Editing a minibinder against a DUF600 family protein

The target is a DUF600 family protein.

Target sequence: MSFLKKSELVNVVVNEIIYVAPEDWATIVYYAERLRDEVIGIRNMNVSKCWLGKGMIPYDNSKGPPLKVSVELFDAVDELFEYSEKSGDAWSGLLLKIDDTGKYINKFYYEGTPLLDGDDNELNRRMDEFTE

Starting binder: MPYYSISKGNKRVIVKLDDDGKLVVELHNDLPLTPPVVEALKKHAKRTYGFELIVRKNGKKYEFEAYRLQ

Co-folded model of the target and the binder:
Amino acid sequence: MSFLKKSELVNVVVNEIIYVAPEDWATIVYYAERLRDEVIGIRNMNVSKCWLGKGMIPYDNSKGPPLKVSVELFDAVDELFEYSEKSGDAWSGLLLKIDDTGKYINKFYYEGTPLLDGDDNELNRRMDEFTE
Amino acid sequence: MPYYSISKGNKRVIVKLDDDGKLVVELHNDLPLTPPVVEALKKHAKRTYGFELIVRKNGKKYEFEAYRLQ
Repeated sequence: MSFLKKSELVNVVVNEIIYVAPEDWATIVYYAERLRDEVIGIRNMNVSKCWLGKGMIPYDNSKGPPLKVSVELFDAVDELFEYSEKSGDAWSGLLLKIDDTGKYINKFYYEGTPLLDGDDNELNRRMDEFTE
Repeated sequence: MPYYSISKGNKRVIVKLDDDGKLVVELHNDLPLTPPVVEALKKHAKRTYGFELIVRKNGKKYEFEAYRLQ
């Protein structure tokens, strides 16, 4: 069941994000890119935004990124990417918005890698897509 | 700040800033740091974090040095 498998893999990614989120998180926006290079491997980048508590206070980025580094999260996104690639659905970007009830919405992008390329305008446009 | 990684199977290198704002390179499961991989790490360290990354092989292990540009 290719549709069910993709949904399972997205859910694993969401669970790994929550596992490394700050204690009082209320909303997380997570954006990741993958780009296969046949010589180097899969090039990976991700960024996140987080809001805390009932007041939806933006995470203080001066304390570093809101999500802790996690090999498990990197691996979960890689597994989703490789499955999608083999299924003829090779995305390059994944956007997730997760609320404190555990519900989430996601979007896949198939053109360009603004995060890897340093295109801040397009990156910000993507990061804001679920916050309006 | 973004996290950056290169992976092949279960082998991975991660580039990040630590809590003190220093560049950290983590190598997992002995991903070979071939010249193209090293160049990709250096490019991203410079562009994303503003660091000059130096990678040296010391016997069987890698040593990483980084200093902030401007």

All structures and binding outcomes here are computed predictions, with no experiments behind them.

With Met1→Phe/Ser7→Gln/Arg47→Tyr installed, the binder was predicted to be far inferior to the starting design, the initial baseline. Ser7, on the binder's first strand, had hydrogen-bonded to target Asp78, whereas the longer Gln only rested against it. On the helix, Tyr47 gave up arginine's hydrogen bond to the target Leu116 backbone. Either loss could have mattered, while position 1 hardly reached the target.

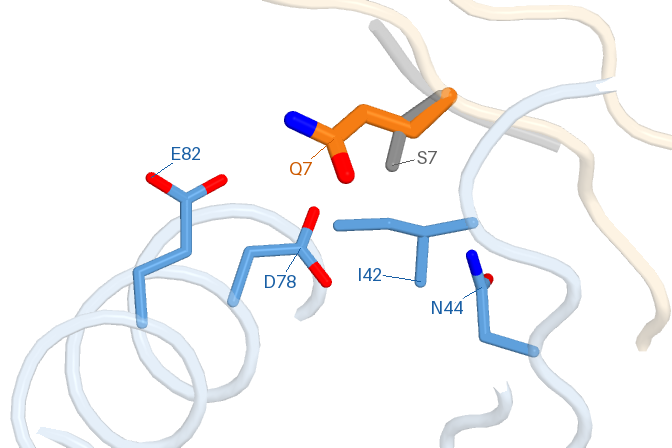
Ser7→Gln near target Ile42, Asn44 and Asp78, with the old side chain gray, the new one orange and target residues blue. Here and below, any dashes link polar atoms that lie close in one sampled model; the description keeps to bonds found in a majority of the models.

With Tyr3→Lys/Tyr4→Ile in place, the binder appeared to underperform the baseline in the model. Lys3 kept the strand's backbone pairing with target Asn46 but lost tyrosine's packing against Asn46, Lys68 and Phe74. Ile4 touched target Met45 but no longer reached Leu116. Reduced hydrophobic coverage was a plausible cause.

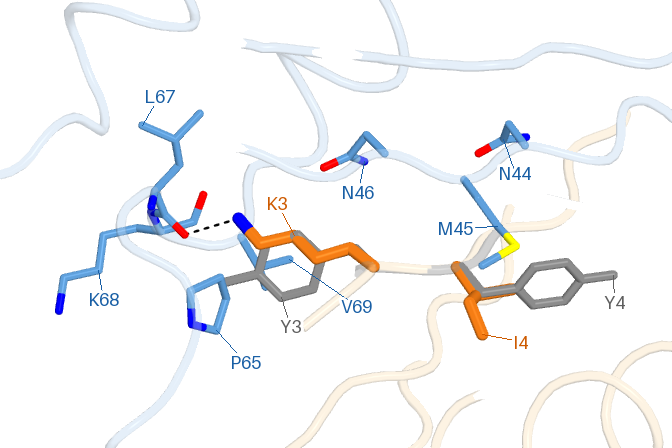
Tyr3→Lys/Tyr4→Ile beside target Met45, Asn46 and Val69.

The binder carrying Ile6→Tyr/Lys8→Trp/Glu26→Tyr showed a large loss of predicted affinity. Ile6 had packed against target Ile40, and Lys8 had hydrogen-bonded to the target Val39 backbone. The variant could not be placed reliably on the target, so crowding by the new rings was only a guess.

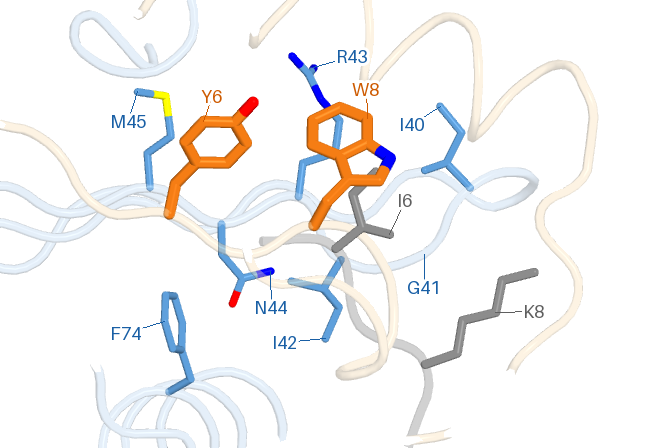
Ile6→Tyr/Lys8→Trp laid onto the earlier pose, near target Ile40, Gly41 and Ile42.

The computed outcome of Tyr3→Gln/Tyr4→Phe was a gain in binding, and this became the baseline. Gln3 kept the hydrogen bonds to the backbones of target Asn46 and Leu67, though it packed less widely. Phe4 still spanned target Met45 and Leu116, where a ring without a hydroxyl may have better suited the greasy surface.

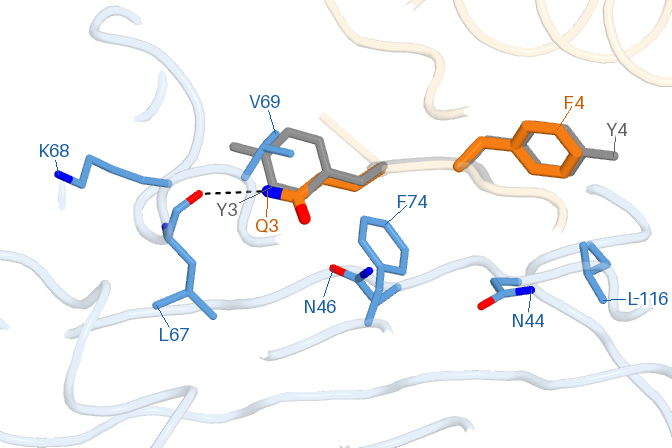
Tyr3→Gln/Tyr4→Phe with target Asn46, Leu67, Val69 and Leu116.

Versus the baseline, the Lys16→Tyr variant was predicted to be the stronger binder, and it was carried forward. Both side chains, on the binder's second strand, lay against target Val69. An aromatic face probably covered that hydrophobic residue better than a flexible, charged chain.

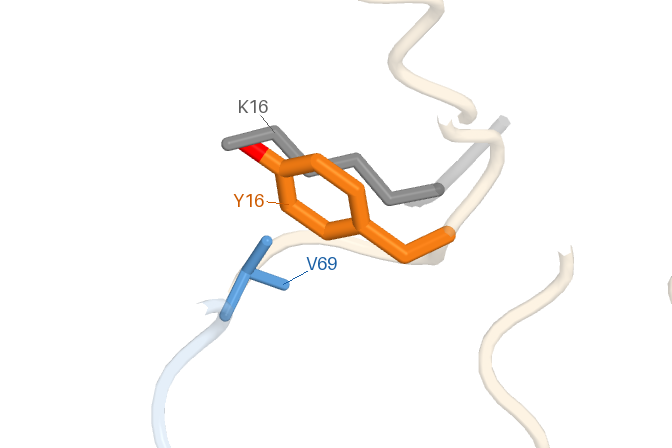
Lys16→Tyr next to target Val69.

Following Asp19→Ala, predicted binding was essentially unaltered, and the edit was not kept. This binder loop only grazed target Lys63 and Gly64, so its charge apparently contributed little. Binder Arg12 also lost its hydrogen bond to target Asn44 without evident cost.

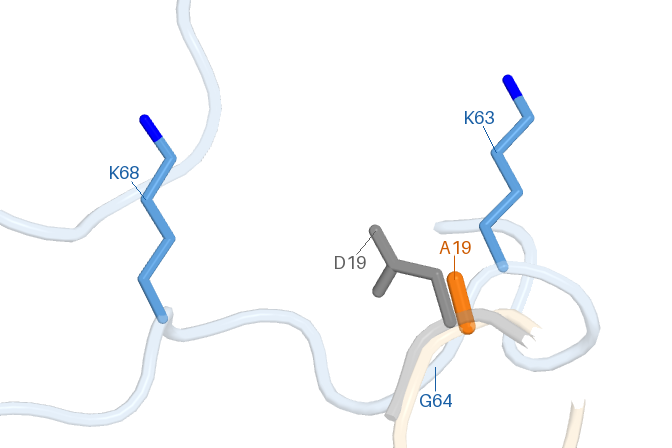
Asp19→Ala near target Lys63, Gly64 and Lys68.

With Tyr16→Trp/Leu17→Arg installed, the binder was predicted to be about equivalent, so the baseline stayed. Trp16 covered target Val69 as tyrosine had, its larger ring finding no additional partner. Position 17 only skimmed target Pro65 either way.

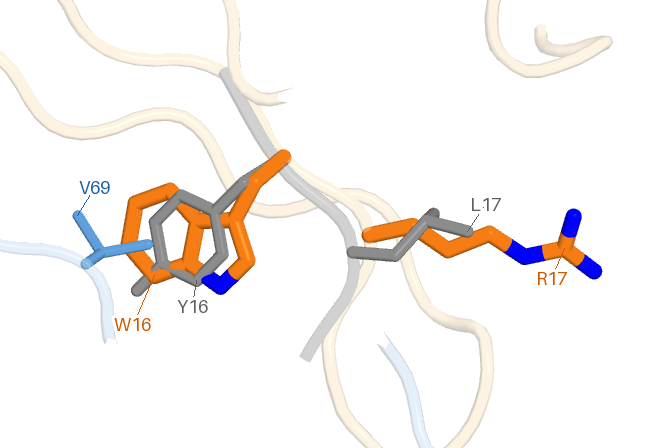
Tyr16→Trp/Leu17→Arg with target Val69.

With Gln3→Met in place, the binder appeared to match the baseline in the model, and the edit was dropped. Methionine traded the hydrogen bond to the target Leu67 backbone for packing against target Pro65 and Phe74. Those polar and nonpolar contacts may have roughly balanced.

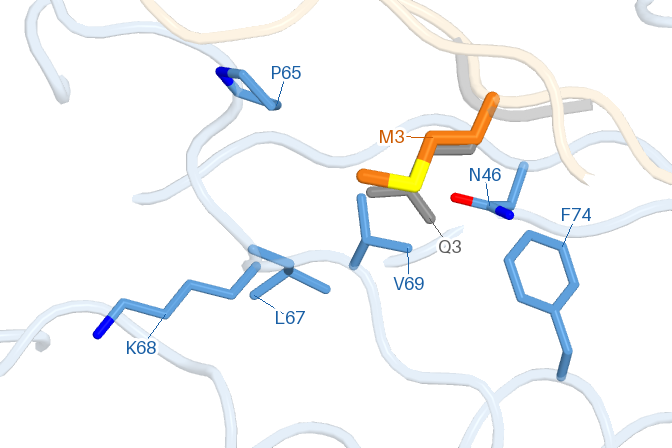
Gln3→Met among target Pro65, Leu67, Val69 and Phe74.

The binder carrying Gln3→Tyr showed no real change in predicted affinity, so Gln3 remained. Restoring tyrosine added packing against target Pro65 and Phe74 and a hydrogen bond to the target Val69 backbone. Since this reversal was neutral, Phe4 was the likelier source of the earlier paired gain.

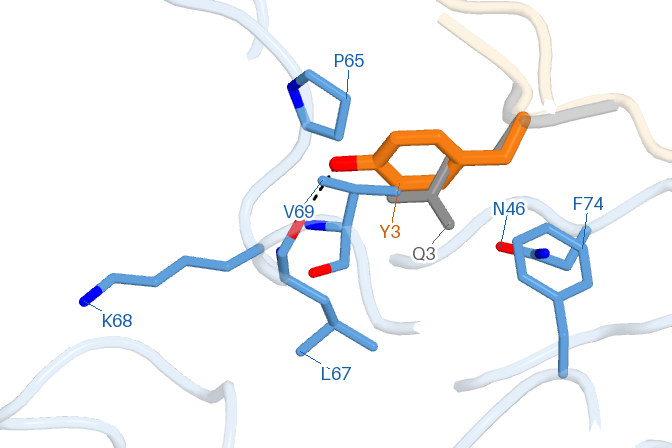
Gln3→Tyr among target Asn46, Pro65, Val69 and Phe74.

The computed outcome of Lys8→Asn was no real change in binding, and the baseline held. Lysine had hydrogen-bonded to the target Val39 backbone and lain across Ile40 and Gly41, while asparagine made no lasting contact. Those interactions at the strand's end therefore seemed dispensable.

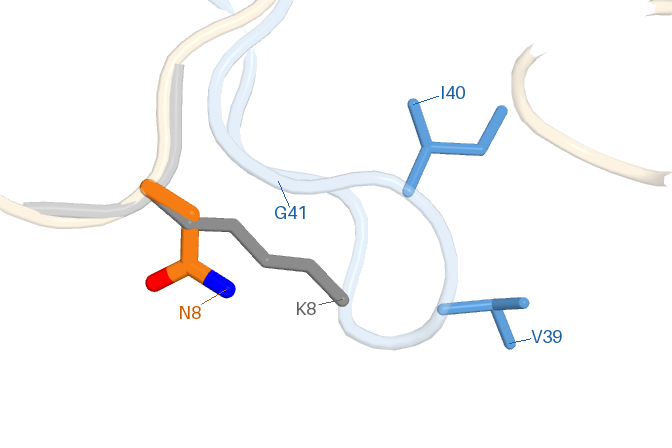
Lys8→Asn beside target Val39, Ile40 and Gly41.

The Phe4→Met/Arg12→Phe/Ala40→Gly variant was predicted to be a weaker binder than the baseline. Phe12 packed against a target helix at Val71, Phe74 and Asp75 but could not replace arginine's salt bridges to Asp75 and Asp78. Met4 lost target Leu116, as Ile4 had, and Gly40 may have loosened the binder's helix. Any of these could have contributed.

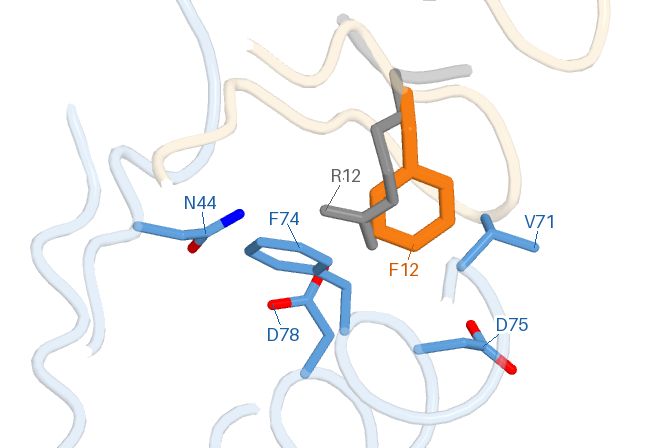
Arg12→Phe facing target Val71, Phe74, Asp75 and Asp78.

Following Gln3→Leu/Asp19→Gly, modelled binding was about the same, and neither edit was kept. Like methionine, Leu3 packed against target Pro65, Val69 and Phe74 and gave up the bond to target Leu67, suggesting a similar trade. Position 19 stayed at the fringe.

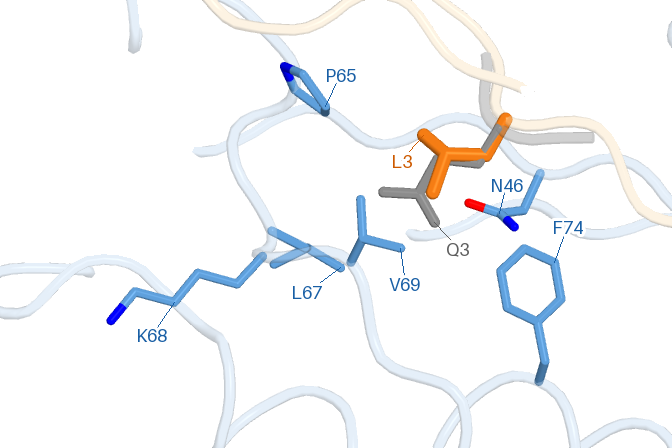
Gln3→Leu among target Pro65, Leu67, Val69 and Phe74.

With Ser5→Thr installed, the binder was predicted to be far inferior to the baseline. Ser5 sat in the middle of the pairing strand, against target Asn44 and Phe74. Threonine kept the backbone bonds and even added a hydrogen bond to Asn44, so the contacts did not explain the drop. Perhaps there was too little room for its extra methyl.

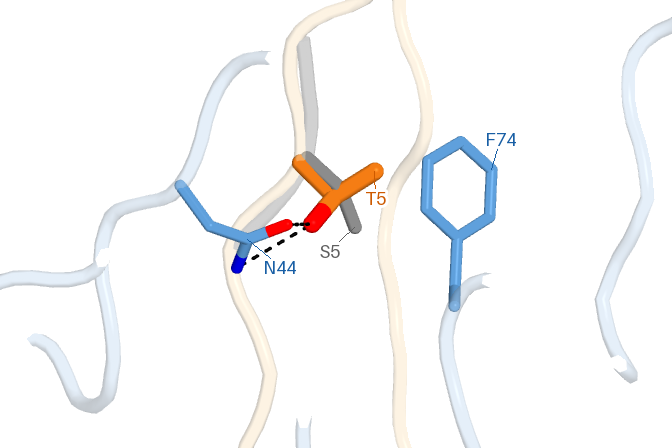
Ser5→Thr beside target Asn44 and Phe74.

With Pro2→Val/Ser5→Asn/His28→Phe in place, the binder appeared to fall far below the baseline in the model. Val2 lost proline's contact with target Leu115, while Phe28 met target Val71 as histidine had. Asn5 added a hydrogen bond to target Asn44. Given the threonine result, enlarging position 5 was the leading suspect, though it was not isolated here.

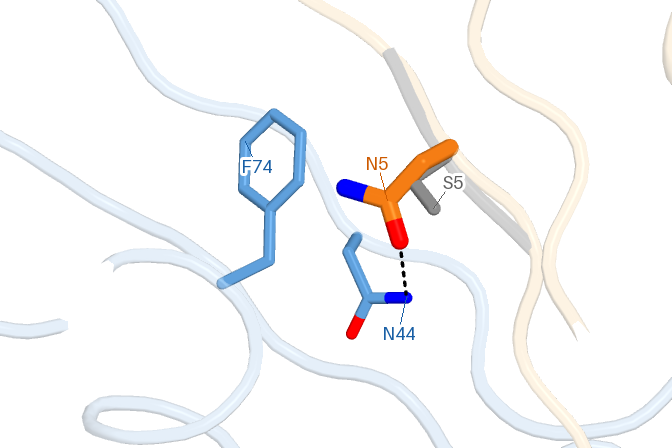
Ser5→Asn beside target Asn44 and Phe74.

The binder carrying Met1→Gly/Lys8→Asn/His44→Arg showed a gain in predicted affinity and became the baseline. On the binder's helix, His44 had hydrogen-bonded to target Arg43 and touched Leu116. Arg44 instead lay across target Met45 and Leu116 and bonded to the latter's backbone, as binder Arg47 had previously. Asn8 had been neutral alone and Gly1 scarcely met the target, making arginine's long reach the likeliest, though unproven, explanation.

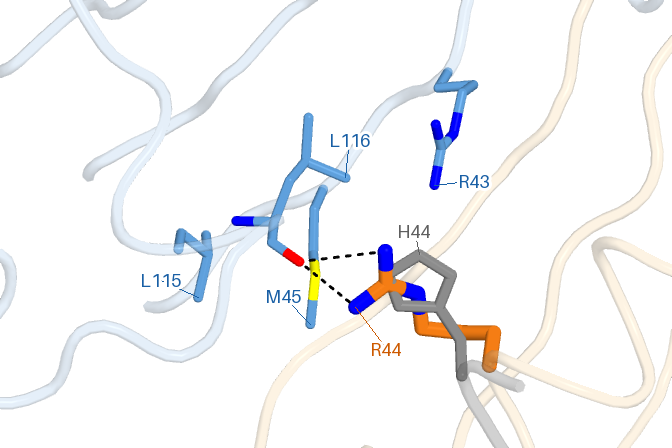
His44→Arg with target Arg43, Met45 and Leu116.

The computed outcome of Ile6→Trp/Ala40→Tyr was a large loss of binding, and the baseline stood. Trp6 hydrogen-bonded to the target Ile40 backbone, and Tyr40 packed against target Ile40 and Arg43. However, binder Phe4 lost target Leu116 and binder Gln3 lost target Phe74, suggesting that the added bulk disturbed the fit farther along the strand.

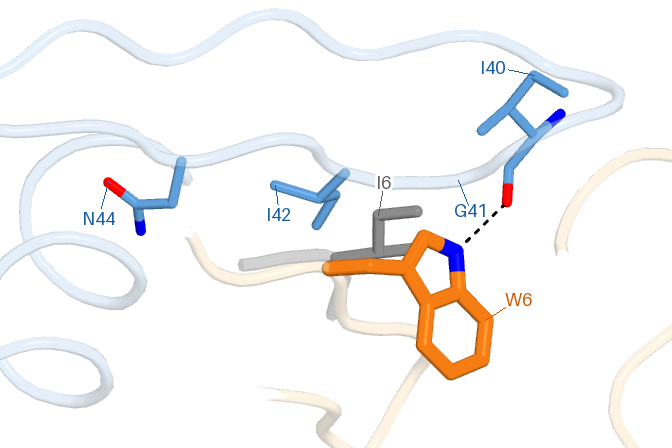
Ile6→Trp near target Ile40, Gly41 and Ile42.

The best design overall carried Met1→Gly/Tyr3→Gln/Tyr4→Phe/Lys8→Asn/Lys16→Tyr/His44→Arg. It was predicted to bind far better than the starting design, with a confidently modelled interface.

Final binder: GPQFSISNGNKRVIVYLDDDGKLVVELHNDLPLTPPVVEALKKRAKRTYGFELIVRKNGKKYEFEAYRLQ

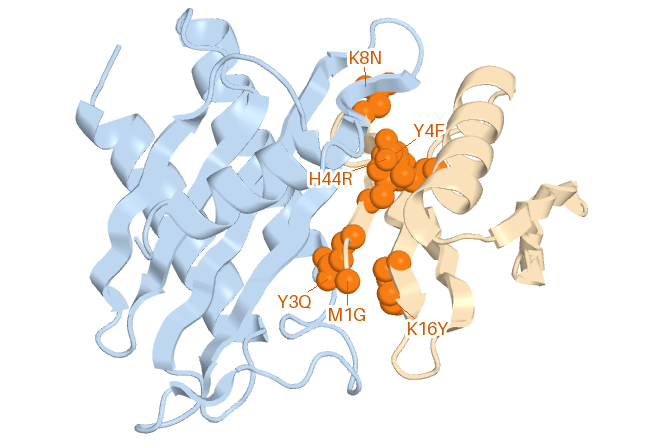
The final complex, with the target pale blue, the binder pale orange and side chains that differ from the start as orange spheres.

The predictions favored a binder strand pairing through positions 3, 5 and 7 with the backbone of target Ile42, Asn44 and Asn46. Along it, they favored phenylalanine at 4 over target Met45 and Leu116, a small serine at 5, and an aromatic at neighboring-strand position 16 over target Val69. With evidence only from combined edits, they also favored Ile6 against target Ile40, Ser7 and Arg12 facing the acidic target Asp75/Asp78 patch, and Arg44 reaching the target Leu116 backbone.

Position 3 accepted Gln, Tyr, Met or Leu, while positions 8 and 19 mattered little. The predictions argued against enlarging Ser5 and, less directly, against bulky rings near target Ile40, losing contact with target Leu116, or removing polar partners for target Asp78.